The target is an anti-sigma factor antagonist from Cyanobacteriota: MNQNIKIIQLTGILDGTQADQLRNEVSQCLTTGARCVLIDFQDVTFMDSSGLAALITAVRLIHDQGKKLYLCSVNQQVKMLLELTSMDRIFRIFADQEEFLTQAKDEPSS

The starting binder is a 66-residue minibinder: MSKRERLREELREAKRSLRFRRRYVEEEIRKARNSEERFDILEKFLRDVGDEIRELRRLIRELEEN

A model of the two together, with the target as the first chain:
Amino acid sequence: MNQNIKIIQLTGILDGTQADQLRNEVSQCLTTGARCVLIDFQDVTFMDSSGLAALITAVRLIHDQGKKLYLCSVNQQVKMLLELTSMDRIFRIFADQEEFLTQAKDEPSS
Amino acid sequence: MSKRERLREELREAKRSLRFRRRYVEEEIRKARNSEERFDILEKFLRDVGDEIRELRRLIRELEEN
């Protein structure tokens, strides 16, 4: 498995109460030297705007390290929030991990 | 005036209001001096817009079910 990619799987409802845990998970990934982080929303059922703010905090951490963030497996509820806030323009979103990894094949690292 | 037509009018008004707010935030981001300020502006916007997003989601759901 490519060590340049770390995958964070989120679950359940993403609201403002999840901010600290998400920040900690992202910080952990960055200390391991990952060059990009994929956040998998497969098990996320709902996200509100405060949860999205927490996600933007995670983006900030990754951006400050000069690294990249990707999302995958967002459901229609999450997609609607991203579109309504225009945050879909900021994120590159894949259908699932398989699609993301297919794109990584086209850009071999190491 | 039908319920569906009223819901459509409410949805258009809510979208317009949110679009205006997003444009204002985009202008503030353009004025920001660095990425830290840009992220602060985005995070505040997302925390502040919760009621508007809840209303938009309700209206969209009602129109889809009717």

The site is largely helical. It combines nonpolar target residues (L52, A53, I56, V59, M80, L81, L84, M87) with polar ones (S49, R60, H63, Q77, T85, S86, R89). The binder starts with helix 2 lying along this surface and helix 1 touching the target from E83 to S86. All structures and outcomes here come from computation, so they are plausible predictions that no measurement has checked.

Problem. What does F39I, in binder helix 2, do to the starting design?

Solution. The variant comes out far behind in the prediction. F39 packs against target I56, V59, R60 and H63, whereas isoleucine loses I56. The binder shifts, and its R22 and E43 lose hydrogen bonds to target S86 and T57, although its E26 gains S86 and R89. The ring's reach probably helps seat the helix.

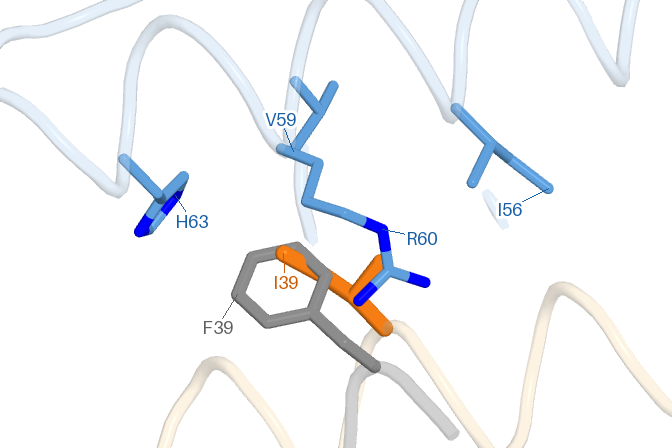
F39I near target I56, V59, R60 and H63, with the old binder laid onto the new pose, the old side chain gray, the new one orange and target residues blue. Dashes in these pictures mark polar contacts in a single prediction; the description keeps to bonds found in a majority of the models.

Problem. How does the starting design respond to S35P, early in helix 2?

Solution. The modelled interface deteriorates. Serine only grazes target H63 and D64. Proline rests against H63, and binder F45 gains target M87, but binder F39 again loses target I56. The rigid proline may disturb how this end of the helix sits.

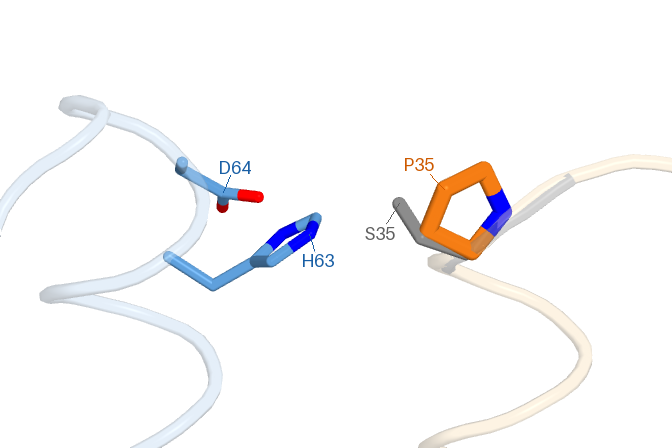
S35P beside target H63 and D64.

Problem. What follows from combining R22E in helix 1 with E43Y and I60Q in helix 2?

Solution. The variant is predicted to bind much more weakly, and no reliable complex emerges. R22 had hydrogen-bonded to target S86 and the backbone of E83 and L84. E43 had paired with target R60 and T57, and I60 had touched target M80. Reversing one charge, removing another and making a nonpolar contact polar could each contribute.

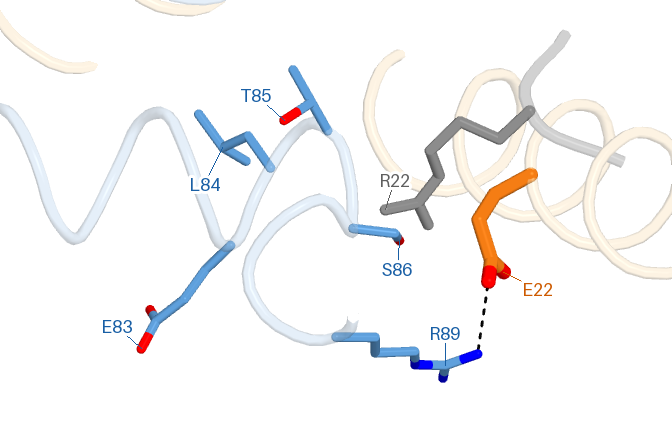
R22E with target E83, L84, T85, S86 and R89.

Problem. Suppose the binder takes L18F in helix 1, with L42K and G50Y in helix 2. How does it fare?

Solution. It falls far behind in the prediction, with its placement uncertain. L18 had rested on target L84, L42 on target M87, and G50 had skimmed target S49. Added bulk or a charge against methionine could be responsible, but the mutations cannot be separated here.

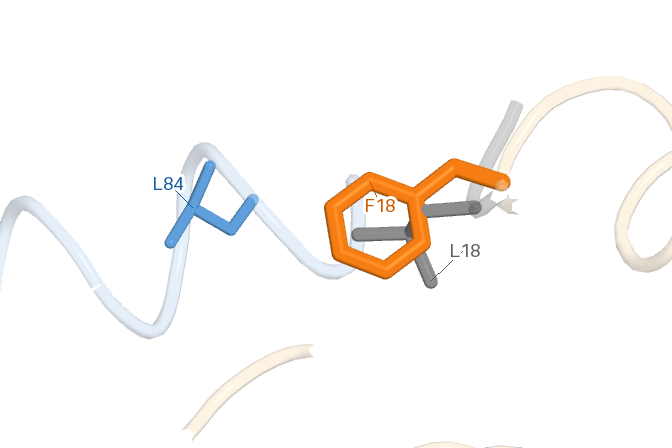
L18F and target L84, with the variant laid onto the earlier design's pose.

Problem. What does G50K do by itself?

Solution. It is predicted to impair binding severely, leaving no dependable docking. Glycine's contact with target S49 is minimal, but its lack of a side chain may let helix 2 approach closely. A shortage of room would also fit the variant containing G50Y.

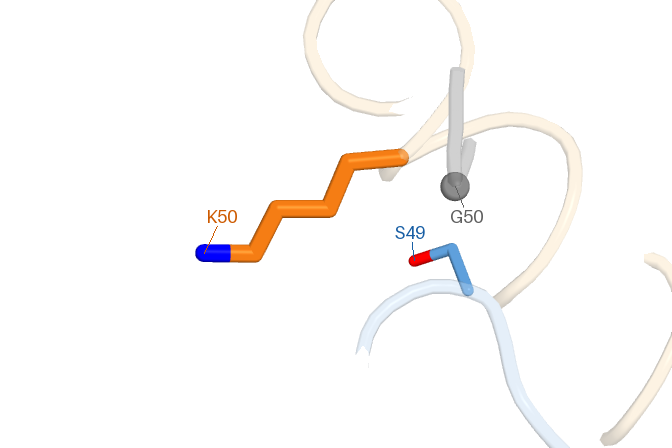
G50K next to target S49.

Problem. What is the effect of R61L, late in helix 2?

Solution. The modelled interface deteriorates sharply, and the binder finds no convincing position. R61 has no lasting contact with the target, so the contacts do not explain this result.

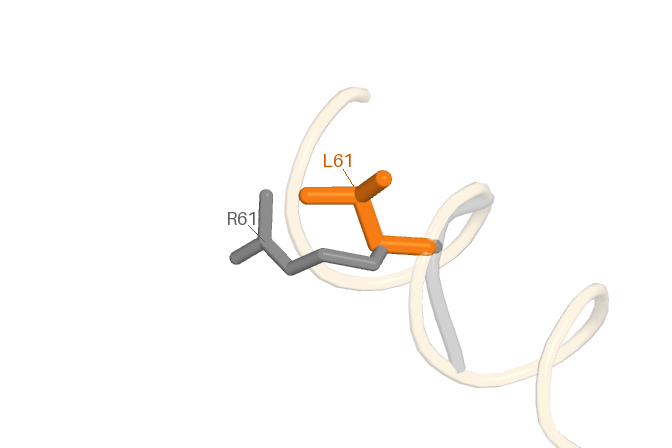
R61L, with the variant laid onto the earlier design's pose and no target residue near enough to draw.

Problem. How does E26D in helix 1, together with L46R and R47M in helix 2, compare with the starting design?

Solution. This variant comes out ahead in the prediction. E26 had no persistent partner, while D26 hydrogen-bonds to target S86 and forms a salt bridge with target R89. R46 keeps leucine's packing on target L52 and A53, trades T85 for M87, and hydrogen-bonds to S49, previously bonded by the binder backbone. Arginine's long nonpolar stem and polar tip plausibly suit this mixed patch. R47 had brushed target A53, and M47 makes no regular contact.

Elsewhere, binder K15, R19 and R22 gain contacts with target M80, L84 and D88, respectively. Some contacts go, including that of binder F39 with target I56, so that loss is evidently tolerable. No mutation can be credited alone, and all three carry forward in the best design so far.

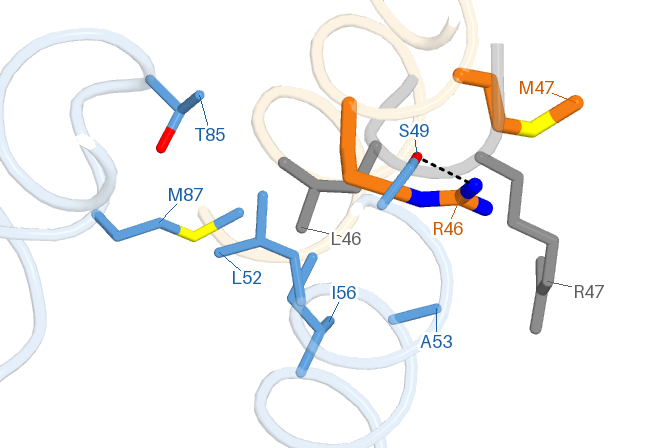
L46R and R47M with target S49, L52, A53, I56, T85 and M87.

Problem. What happens when this design receives L18P in helix 1, plus S35G and D40E in helix 2?

Solution. Predicted binding is far weaker, with no trustworthy arrangement of the two chains. L18 had packed on target L84, S35 on target H63, and D40 had formed a salt bridge with target R60. Glutamate keeps the charge but changes the reach, while proline and glycine both tend to destabilize helices. Any of these may matter.

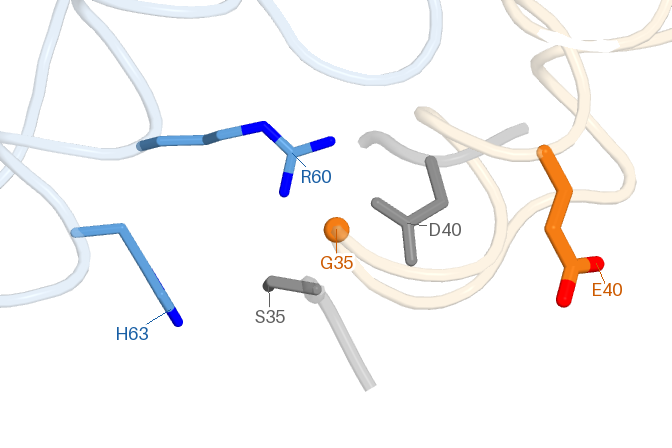
S35G and D40E near target R60 and H63, with the variant laid onto the earlier design's pose.

Problem. Where does R22K, in helix 1, leave the best design so far?

Solution. The variant is predicted to bind more tightly. R22 hydrogen-bonds to target S86 and the backbone of E83 and pairs with D88, but it also lies close to the like-charged target R89. K22 simply packs on target L84 and S86. Relief of that repulsion may outweigh the lost bonds. R22K is kept in the best design so far.

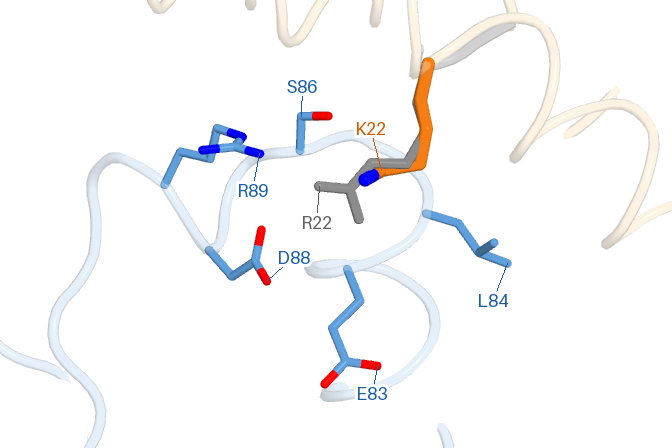
R22K among target E83, L84, S86, D88 and R89.

Problem. What comes of adding L18Y and V25I in helix 1 and R46H in helix 2?

Solution. The modelled interface deteriorates greatly, and no binding position is well supported. L18 had touched target L84, and V25 had grazed target S86. R46 had bonded to target S49 while lying over L52 and A53. Histidine may be too short for that job, or the larger helix 1 residues may crowd the target.

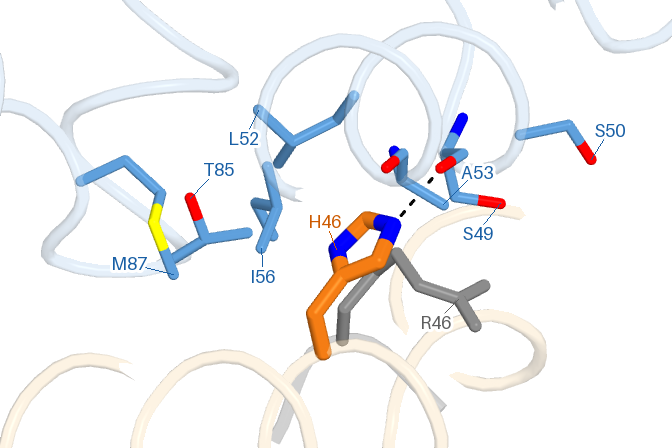
R46H with target S49, S50, L52, A53, I56, T85 and M87.

Problem. How do S35P, L42A and R46V, all in helix 2, perform together?

Solution. They come out far behind in the prediction. P35 still touches target H63 but loses serine's hydrogen bond to it. A42 retains target M87 while giving up S86 and I90. V46 packs more widely, adding target I56, T85 and M87 among others, but loses the bond to S49. Binder K15, R19 and I29 also lose contacts. Gains at binder E43, M47 and R57 do not compensate.

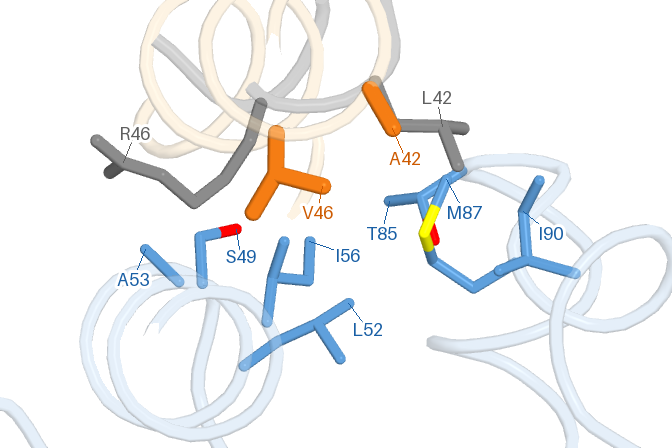
R46V and L42A with target S49, L52, A53, I56, T85, M87 and I90.

Problem. What about S35V, L42V and F45W in the same helix?

Solution. The combination is predicted to impair binding greatly. V35 touches target H63 without a hydrogen bond, and V42 holds target M87 and I90 but loses S86. W45 keeps phenylalanine's contact with target T85 and adds a hydrogen bond to the L84 backbone, while binder R57 loses target I13. Valine's modest fit to helices may add to these losses.

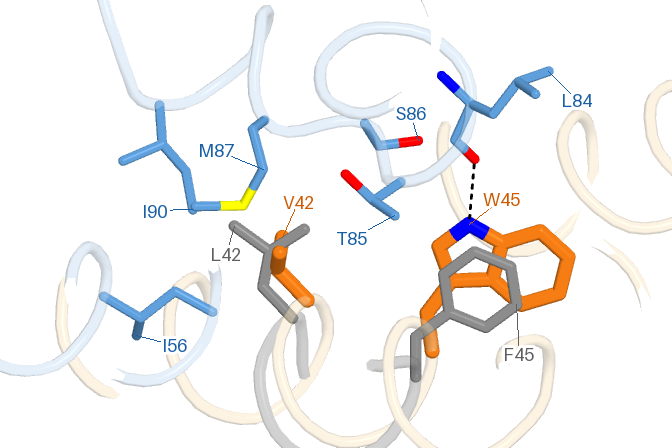
L42V and F45W with target I56, L84, T85, S86, M87 and I90.

Problem. What is the result of L18I in helix 1, with D40K and E64A in helix 2?

Solution. The model predicts much weaker binding. I18 packs on target L84 as leucine does. K40, however, turns a salt bridge with target R60 into a glancing contact between like charges, and A64 loses glutamate's hydrogen bond to target Q77. Binder K22 also ends up near target R89. These polar changes are the likelier causes, though none is isolated.

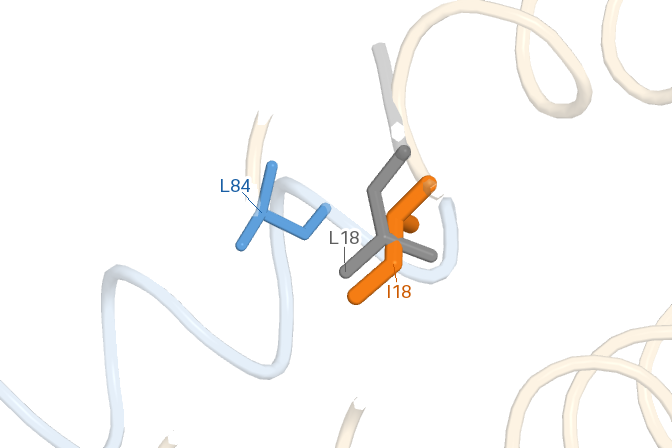
L18I against target L84.

Problem. How does L42A fare alone?

Solution. It lands far behind in the prediction, and the complex is no longer reliably modelled. Leucine spans target S86, M87 and I90, where alanine probably leaves a gap. A need for a sizeable nonpolar side chain also fits the variants carrying lysine or valine here.

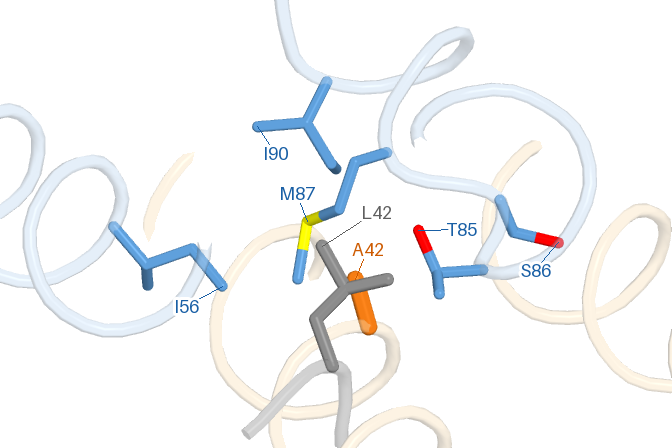
L42A with target I56, T85, S86, M87 and I90.

Problem. What does F45H, in helix 2, do to the best design so far?

Solution. The modelled interface deteriorates substantially. Histidine keeps the packing on target T85 and adds a hydrogen bond to the L84 backbone, and binder K22 gains a salt bridge with target D88. However, binder R57 and E64 lose target I13 and Q77. As in the tryptophan variant, the new bond accompanies a loss farther along the helix, suggesting a less favorable seating.

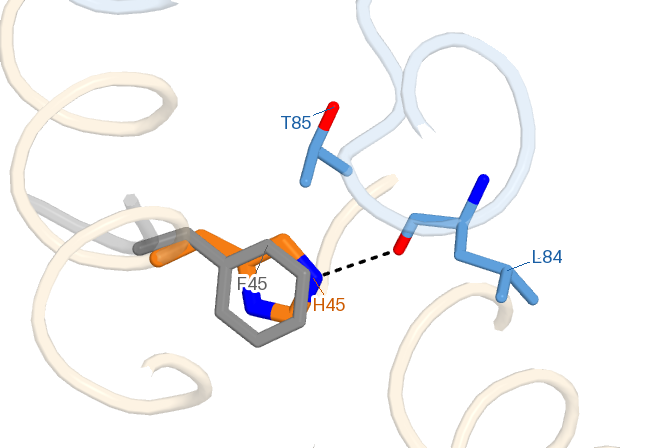
F45H beside target L84 and T85.

Problem. How does the design respond to I29S in helix 1, with F45L and R46W in helix 2?

Solution. Binding is predicted to be far weaker, with no credible docked structure. I29 had packed on target R89, F45 on T85, and R46 had bonded to S49. The first two side chains shrink, while a rigid ring replaces the flexible arginine. Their separate effects are unknown.

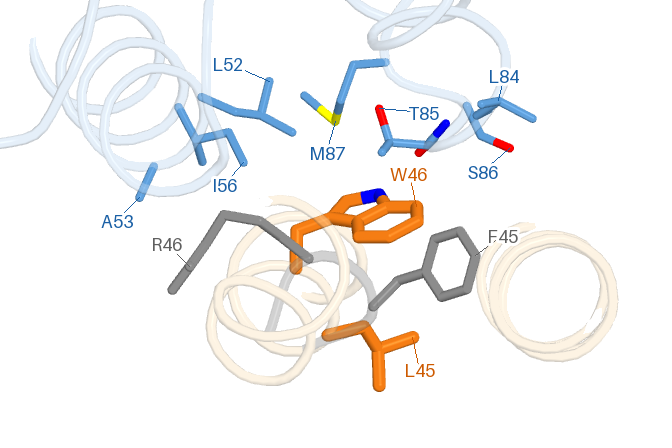
R46W and F45L with target L52, A53, I56, L84, T85, S86 and M87.

The best design overall carries R22K, E26D, L46R and R47M. It comes out far ahead of the start in the prediction, with a confidently modelled interface.

Its sequence is: MSKRERLREELREAKRSLRFRKRYVDEEIRKARNSEERFDILEKFRMDVGDEIRELRRLIRELEEN

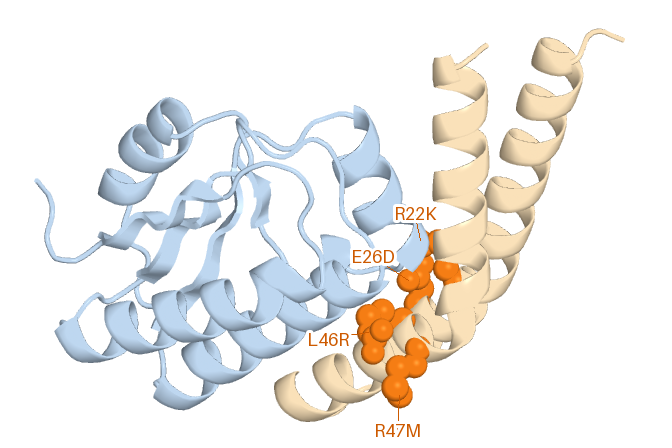
The final complex, with the target pale blue, the binder pale orange and side chains that differ from the start as orange spheres.

For this target, the predictions favor a nonpolar core on binder helix 2. F39 lies against target V59, R60 and H63, L42 against M87 and I90, and F45 against T85, with room apparently left by G50. Single mutations support each of these choices, as well as lysine over arginine at binder position 22.

The favored design also has R46 bonding to target S49, D26 beside target S86 and R89, D40 pairing with target R60, E64 bonding to target Q77, and L18 on target L84. Evidence for these comes only from combined mutations. Binder I53 and R57 add packing but are never varied.

The predictions argue against shrinking binder residues 39 or 42, a long side chain at 50, histidine at 45, proline at 35 and, for unexplained reasons, leucine at 61. They also hint that positive charge is best kept clear of target R60 and R89, and they do not consistently reward an extra hydrogen bond.